# Reshaping a minibinder against PilT

A tryptophan stood at one end of this binding site, on a helix where leucines and isoleucines mingled with glutamates. It belonged to our target, the twitching motility protein PilT from Thalassospira. All the structures and binding effects you will meet here were computed, not measured.

The target sequence, possibly a single domain: MYLLDSDVIDELRKADTKQANDNVVSWANSVPTAGTFLSAITILELEIAILELEWQDEERGLIMRKWLDENVIPAFDGRVLPINEKVARTFARFHSRTRHSEGATLLAATALVHGLTVVTRNTDEFKQTGVPLCNPWDAPEEAPCNPDN

The starting minibinder, 72 residues long: SWDAFKRLIKRYLSRARRLARKLKNGGDVLREIDDLERSLDDVDDGNDDTYSRFFKAVFLLYMRIRYLLRNQ

A model of the two together, with the target as the first chain:
Amino acid sequence: MYLLDSDVIDELRKADTKQANDNVVSWANSVPTAGTFLSAITILELEIAILELEWQDEERGLIMRKWLDENVIPAFDGRVLPINEKVARTFARFHSRTRHSEGATLLAATALVHGLTVVTRNTDEFKQTGVPLCNPWDAPEEAPCNPDN
Amino acid sequence: SWDAFKRLIKRYLSRARRLARKLKNGGDVLREIDDLERSLDDVDDGNDDTYSRFFKAVFLLYMRIRYLLRNQ
């Protein structure tokens, strides 16, 4: 079962206009929707980015707002994992070496608590956490995230 | 670590402050952000309740900013 990083969800947004990477779309079609999860931190980061976009470009902000509220939130209803005490305790064990990796470390802690594989383009940010990783941009014969095998 | 979490929360508060400065009546929101940052700085070692509390406070802060932006 899988915990999706924000880059995966953003790539899948482009699938409706056929602008998404073929390997990512193929991976997403190969896994049960019920086996995919988001962290509350991912929802927060999407909300912040959309608020900033709405201020800078109202038309594009409205499009992205509609996507978050009408597609993402309903699709993951009941599958958004909280930042609770168990996640926080796990997160506290990790050292983040860069300011940009705090979010990744929190996502990894969430995945470890729930026995999930982190799905992301940026696997290097997670390697020191020991969390299982999947990069769906990789070709299927090279990718460790083959759900049928 | 608590220090890594504090840096993450401060990054979210910094982004919130930039949004709040653009509000017509953002003074109360700016004060709330300052209060949250002060509360965060007053905690030397986070415990399990502290992590959850500050994340929820940031989330609610952003929902309040969303409400104000839609209604100004």
């Amino acid at each position: 079962m899988y915990l999706l990083d924000s880059d995966v969800i953003d790539e899948l947004r482009k699938a409706d206009t056929k602008q998404a990477n073929d390997n990512v779309v193929s991976w997403a079609n190969s896994v049960p929707t019920a086996g995919t999860f988001l962290s509350a931190i991912t929802i927060l980061e999407l909300e912040i980015a959309i608020l900033e976009l709405e201020w800078q470009d109202e038309e594009r902000g409205l499009i992205m707002r509609k996507w978050l509220d009408e597609n993402v939130i309903p699709a993951f209803d009941g599958r958004v994992l909280p930042i609770n005490e168990k996640v926080a305790r796990t997160f506290a064990r990790f050292h983040s070496r860069t300011r940009h990796s705090e979010g990744a470390t929190l996502l990894a802690a969430t995945a470890l608590v729930h026995g999930l594989t982190v799905v992301t383009r940026n696997t290097d940010e997670f390697k020191q956490t020991g969390v299982p990783l999947c990069n769906p941009w990789d070709a299927p014969e090279e990718a460790p995230c083959n759900p049928d095998n | 670590s608590w220090d890594a979490f504090k840096r993450l929360i401060k990054r979210y508060l910094s982004r919130a402050r930039r949004l709040a400065r653009k509000l017509k009546n953002g003074g109360d929101v700016l004060r709330e952000i300052d209060d949250l940052e002060r509360s965060l700085d007053d905690v030397d070692d986070g415990n399990d309740d502290t992590y959850s509390r500050f994340f929820k406070a940031v989330f609610l802060l952003y929902m309040r900013i969303r409400y104000l932006l839609r209604n100004q």

The binder faced PilT mainly with its first and third helices. In each trial, a script made one mutation in the best design so far, which I will call the reference.

## Helix 1 and its target partners

Trial 1 was R15Y. If it was introduced, binding was predicted to weaken sharply. The binder's arginine had rested against target I48 and formed a salt bridge with E52. Tyrosine lacked the positive charge, which may explain why the variant had no reliable placement on PilT.

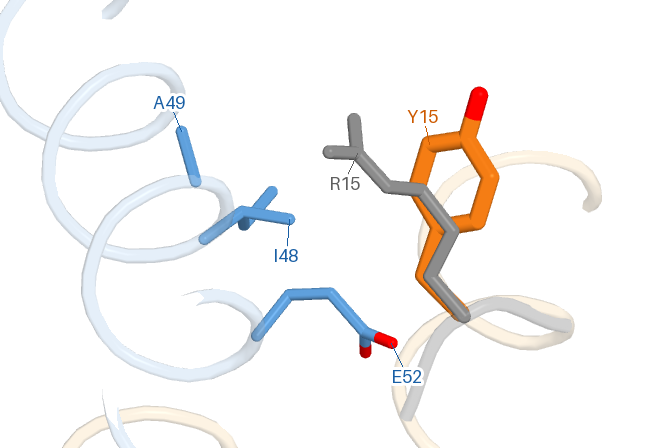
R15Y beside target I48, A49 and E52, with the old side chain gray, the new one orange and target residues blue. The close-ups each come from a single predicted structure, whose polar contacts are dashed; a bond that most other predictions lack is treated as absent in the text.

With K22M, in trial 2, predicted affinity fell steeply. The lysine had lain against that tryptophan, target W55, and afterwards the binding mode was uncertain. Perhaps the aromatic ring favored a cation over a neutral chain.

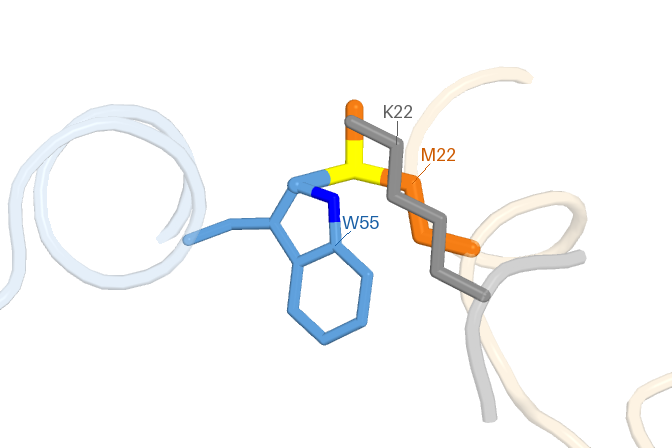
K22M beside target W55.

The computed outcome of trial 3, Y12R, was a large loss of binding. Tyrosine had touched target I41, L44, E45 and I48, and hydrogen-bonded to E45. No convincing complex emerged with arginine, probably a poor substitute for a ring on such a nonpolar patch.

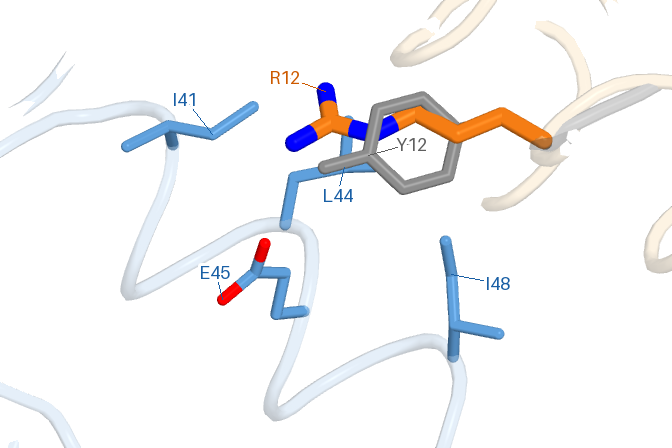
Y12R laid onto the earlier design's pose, with target I41, L44, E45 and I48.

For trial 4, R7H, the predicted verdict was much worse binding. Arginine had made a salt bridge with target E102. Histidine, shorter and mostly uncharged, presumably could not replace it, and the binder's position became doubtful.

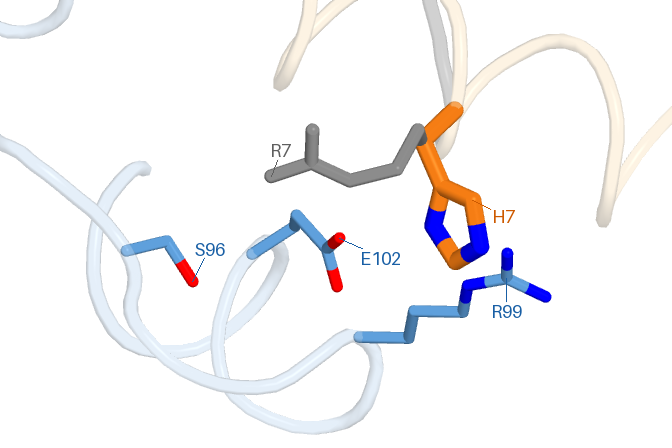
R7H laid onto the earlier design's pose, with target S96, R99 and E102.

Relative to the reference, L19N in trial 5 was expected to bind far worse. Leucine had leaned on target L51 and E52, while the variant could not be placed with confidence. A polar amide was likely a poor cover for L51.

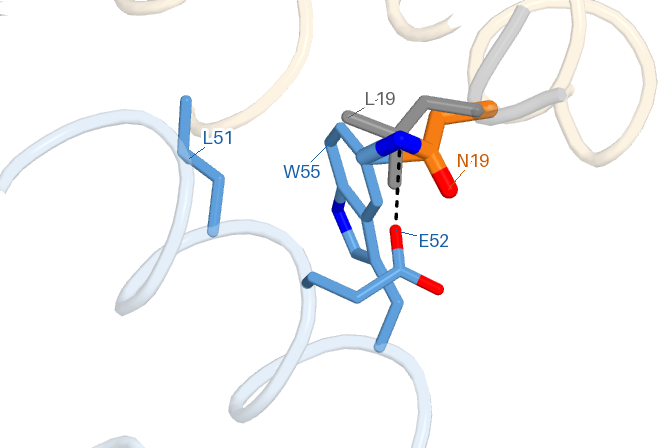
L19N near target L51, E52 and W55.

With A4G applied in trial 6, modelled binding was enhanced. Alanine had sat against target E102, whereas glycine only grazed S96 and E102. Elsewhere, binder D48 replaced D49 as the like charge near target E85. Removing the methyl group may have eased the fit, though the contacts left the cause open. A4G was carried forward as the reference.

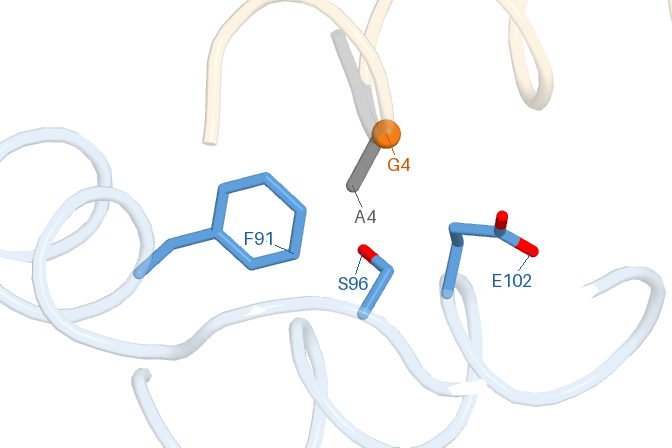
A4G near target F91, S96 and E102.

## The flanks of the interface

Trial 7 was Y51Q, in helix 3. If this mutation went in, binding was expected to weaken greatly. The ring had nestled against target A88 and F91, and glutamine yielded no dependable complex. That suggested a need for a broad, nonpolar face here.

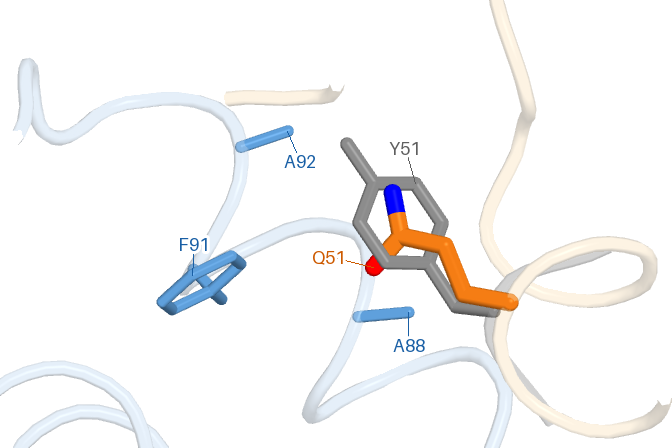
Y51Q laid onto the earlier design's pose, with target A88, F91 and A92.

With L8K, in trial 8, computed affinity dropped a long way. This helix 1 leucine had pressed against target E102, yet lysine produced no trustworthy binding mode despite its complementary charge. Burying that charge may have cost more than any pairing could repay.

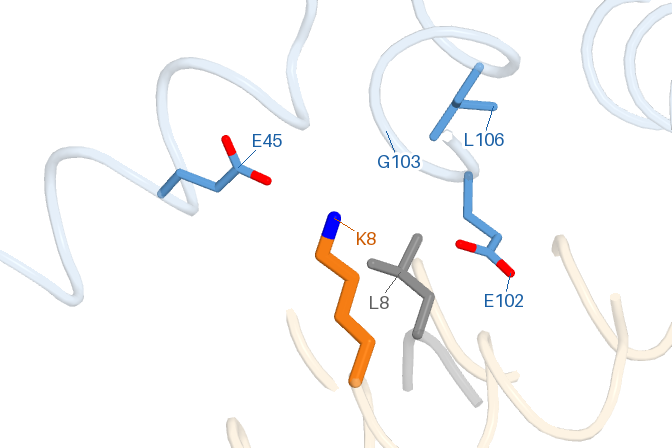
L8K among target E45, E102, G103 and L106.

The predicted outcome of trial 9, R66E, was a severe loss of binding. Late in helix 3, arginine had formed salt bridges with target E47 and D69 while touching L51 and the like-charged R65. Glutamate might have suited R65, but it probably repelled the acids, and no clear placement remained.

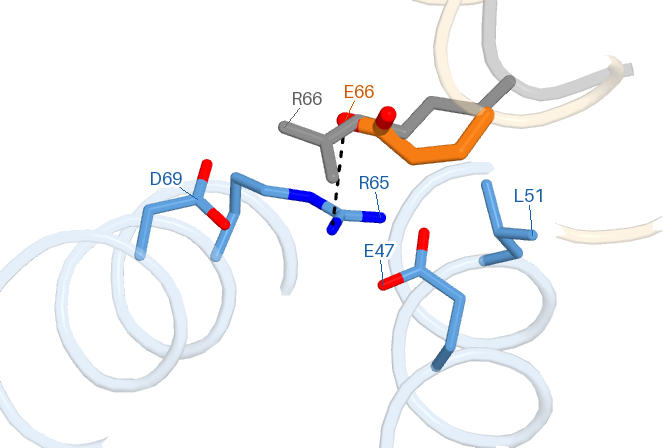
R66E among target E47, L51, R65 and D69.

## Along the target's leucines and isoleucines

For trial 10, Y62V, the computed verdict was greatly improved binding. In the reference, this helix 3 tyrosine had contacted target L44, I48 and L51. Valine kept L44 and I48 and exchanged L51 for E47. Meanwhile, binder R11 reached target R99, binder R15 gained a salt bridge with target E45, and binder F59 met target I43. My inference is that the smaller side chain let the helices settle more snugly. The reference now carried A4G+Y62V.

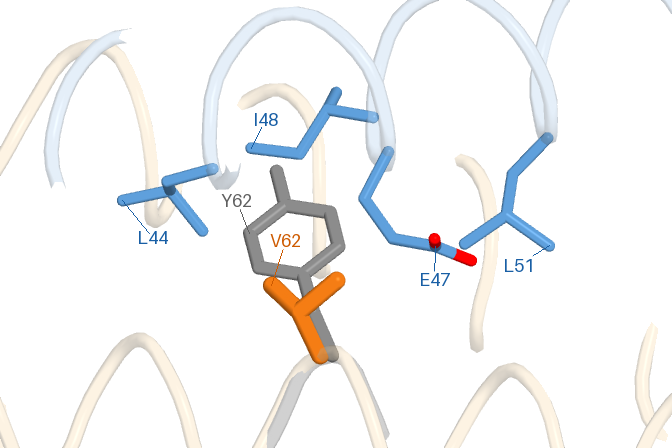
Y62V against target L44, E47, I48 and L51.

Relative to that reference, the binder mutation F55W in trial 11 was predicted to bind worse. From helix 3, tryptophan touched target A40, I41, L44 and I83, just as phenylalanine had. However, binder F59 lost target I43, and binder V62 lost target E47. The larger ring may have propped the helix away from the surface.

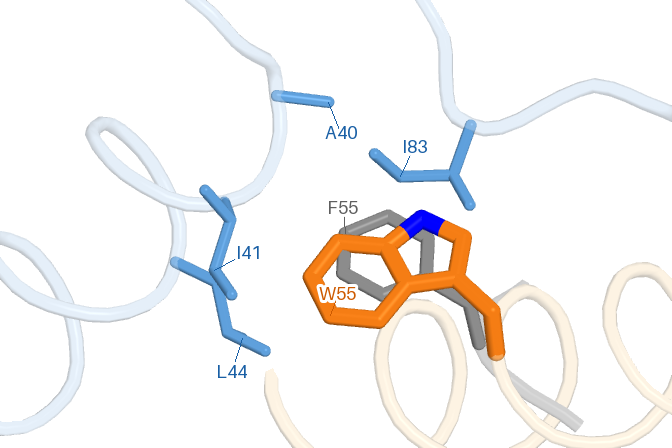
Binder F55W against target A40, I41, L44 and I83.

With L19F applied in trial 12, modelled binding was reduced. Phenylalanine kept the helix 1 contacts with target L51 and E52 and added target W55. But binder V62 parted from target E47, and binder R66 from target L51. Taken with L19N, this suggested that position 19 suited a nonpolar side chain of moderate size.

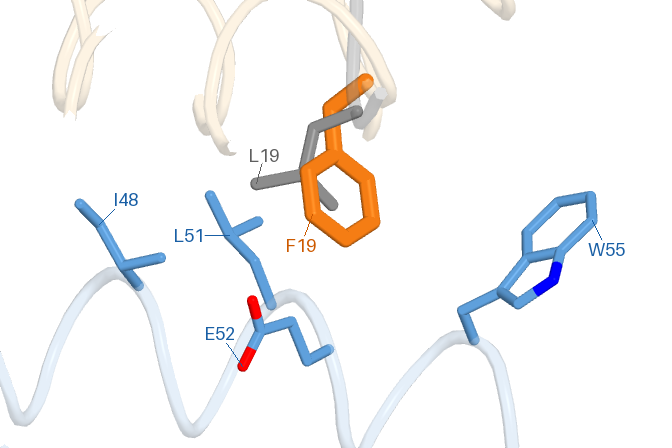
L19F near target I48, L51, E52 and W55.

Trial 13 was F59A, in helix 3. If it was introduced, binding was predicted to stay about the same. Phenylalanine had covered target I43 and L44, while alanine merely brushed L44. The ring apparently offered little net benefit, and the reference was left unchanged.

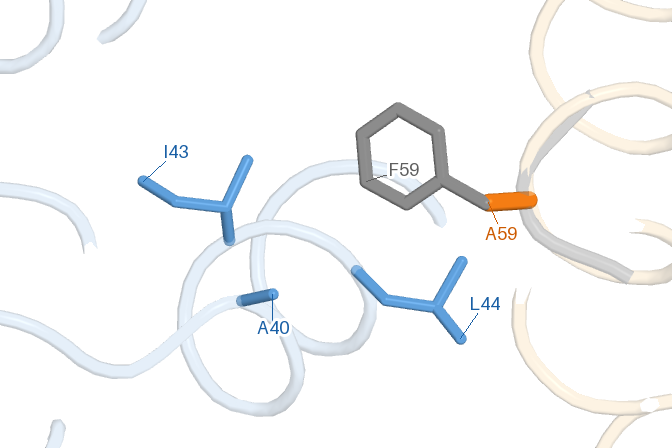
F59A near target A40, I43 and L44.

With F59M, in trial 14, predicted affinity fell sharply. Methionine still met target I43 and L44. Over on helix 1, though, binder R11 lost its packing against target R99 and its hydrogen bond to that residue's backbone, and binder R15 lost its salt bridge with target E45. Since alanine had been tolerated, the missing ring was an unlikely cause. Methionine may instead have shifted how the binder sat.

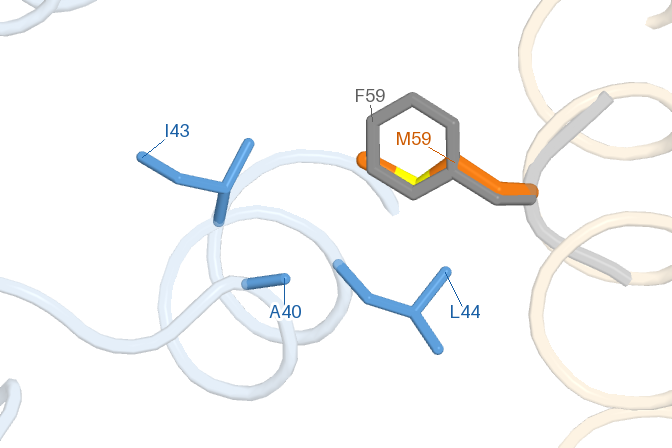
F59M near target A40, I43 and L44.

## Beside the contact face

The computed outcome of trial 15, L60A, was a gain in binding. Neither side chain at this helix 3 position made lasting contact with PilT, and binder R11 stopped packing against target R99. The contacts therefore did not explain the gain. L60A joined A4G+Y62V in the reference.

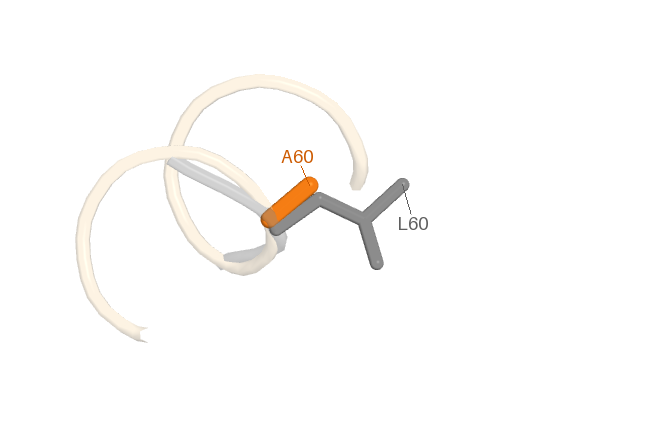
L60A, with no target residue close enough to be drawn.

For trial 16, R18D, the predicted verdict was roughly steady binding. This helix 1 arginine had only skimmed target E52, and aspartate made no persistent contact. The position was probably too peripheral for charge reversal to matter, and the mutation was not kept.

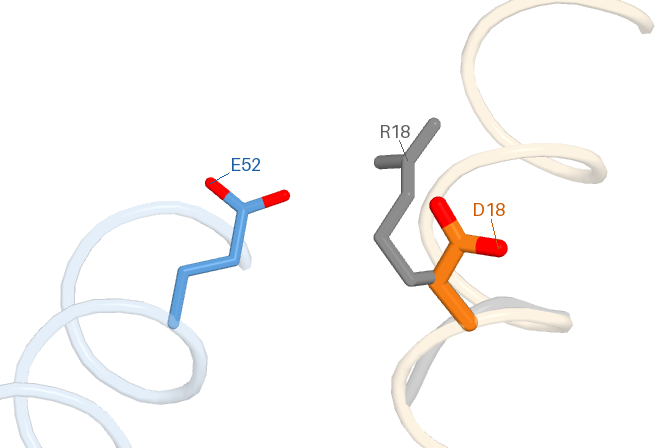
R18D near target E52.

## The interface as a whole

The best design overall was A4G+L60A+Y62V. It was predicted to bind far better than the start, with a confidently modelled interface.

Its sequence was: SWDGFKRLIKRYLSRARRLARKLKNGGDVLREIDDLERSLDDVDDGNDDTYSRFFKAVFALVMRIRYLLRNQ

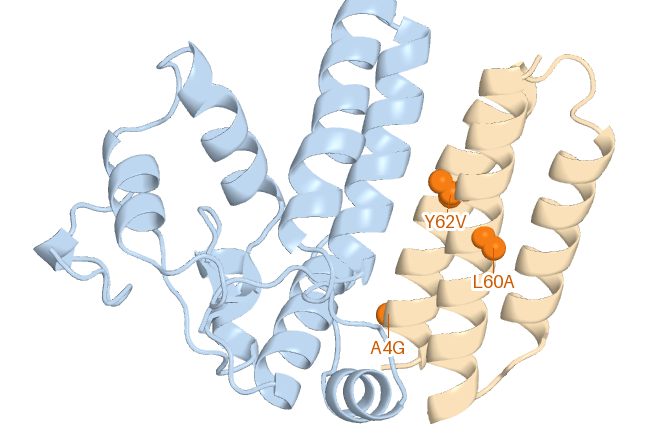
The final complex, with the target pale blue, the binder pale orange and side chains that differ from the start as orange spheres.

So what did PilT want from a binder? The predictions favored arginines facing its acids: binder R7 at target E102, R15 at target E45 and E52, and R66 at target E47 and D69. They also preferred lysine to methionine at binder position 22, against target W55. A nearby acid was not enough to justify a new positive charge, as L8K and Y12R showed.

For packing, they favored binder Y12 on target I41, L44 and I48, with its hydrogen bond to E45, and binder Y51 on target A88 and F91. Leucine suited binder positions 8 and 19, and phenylalanine suited position 55.

Finally, they favored small side chains in selected places on the binder: valine at 62, glycine at 4 and, away from the target, alanine at 60. Position 59 accepted phenylalanine or alanine, and position 18 accepted either charge. The changes to avoid, by these predictions, were removing the paired positive charges, making the packing residues more polar, adding bulk at 19 or 55, and putting methionine at 59.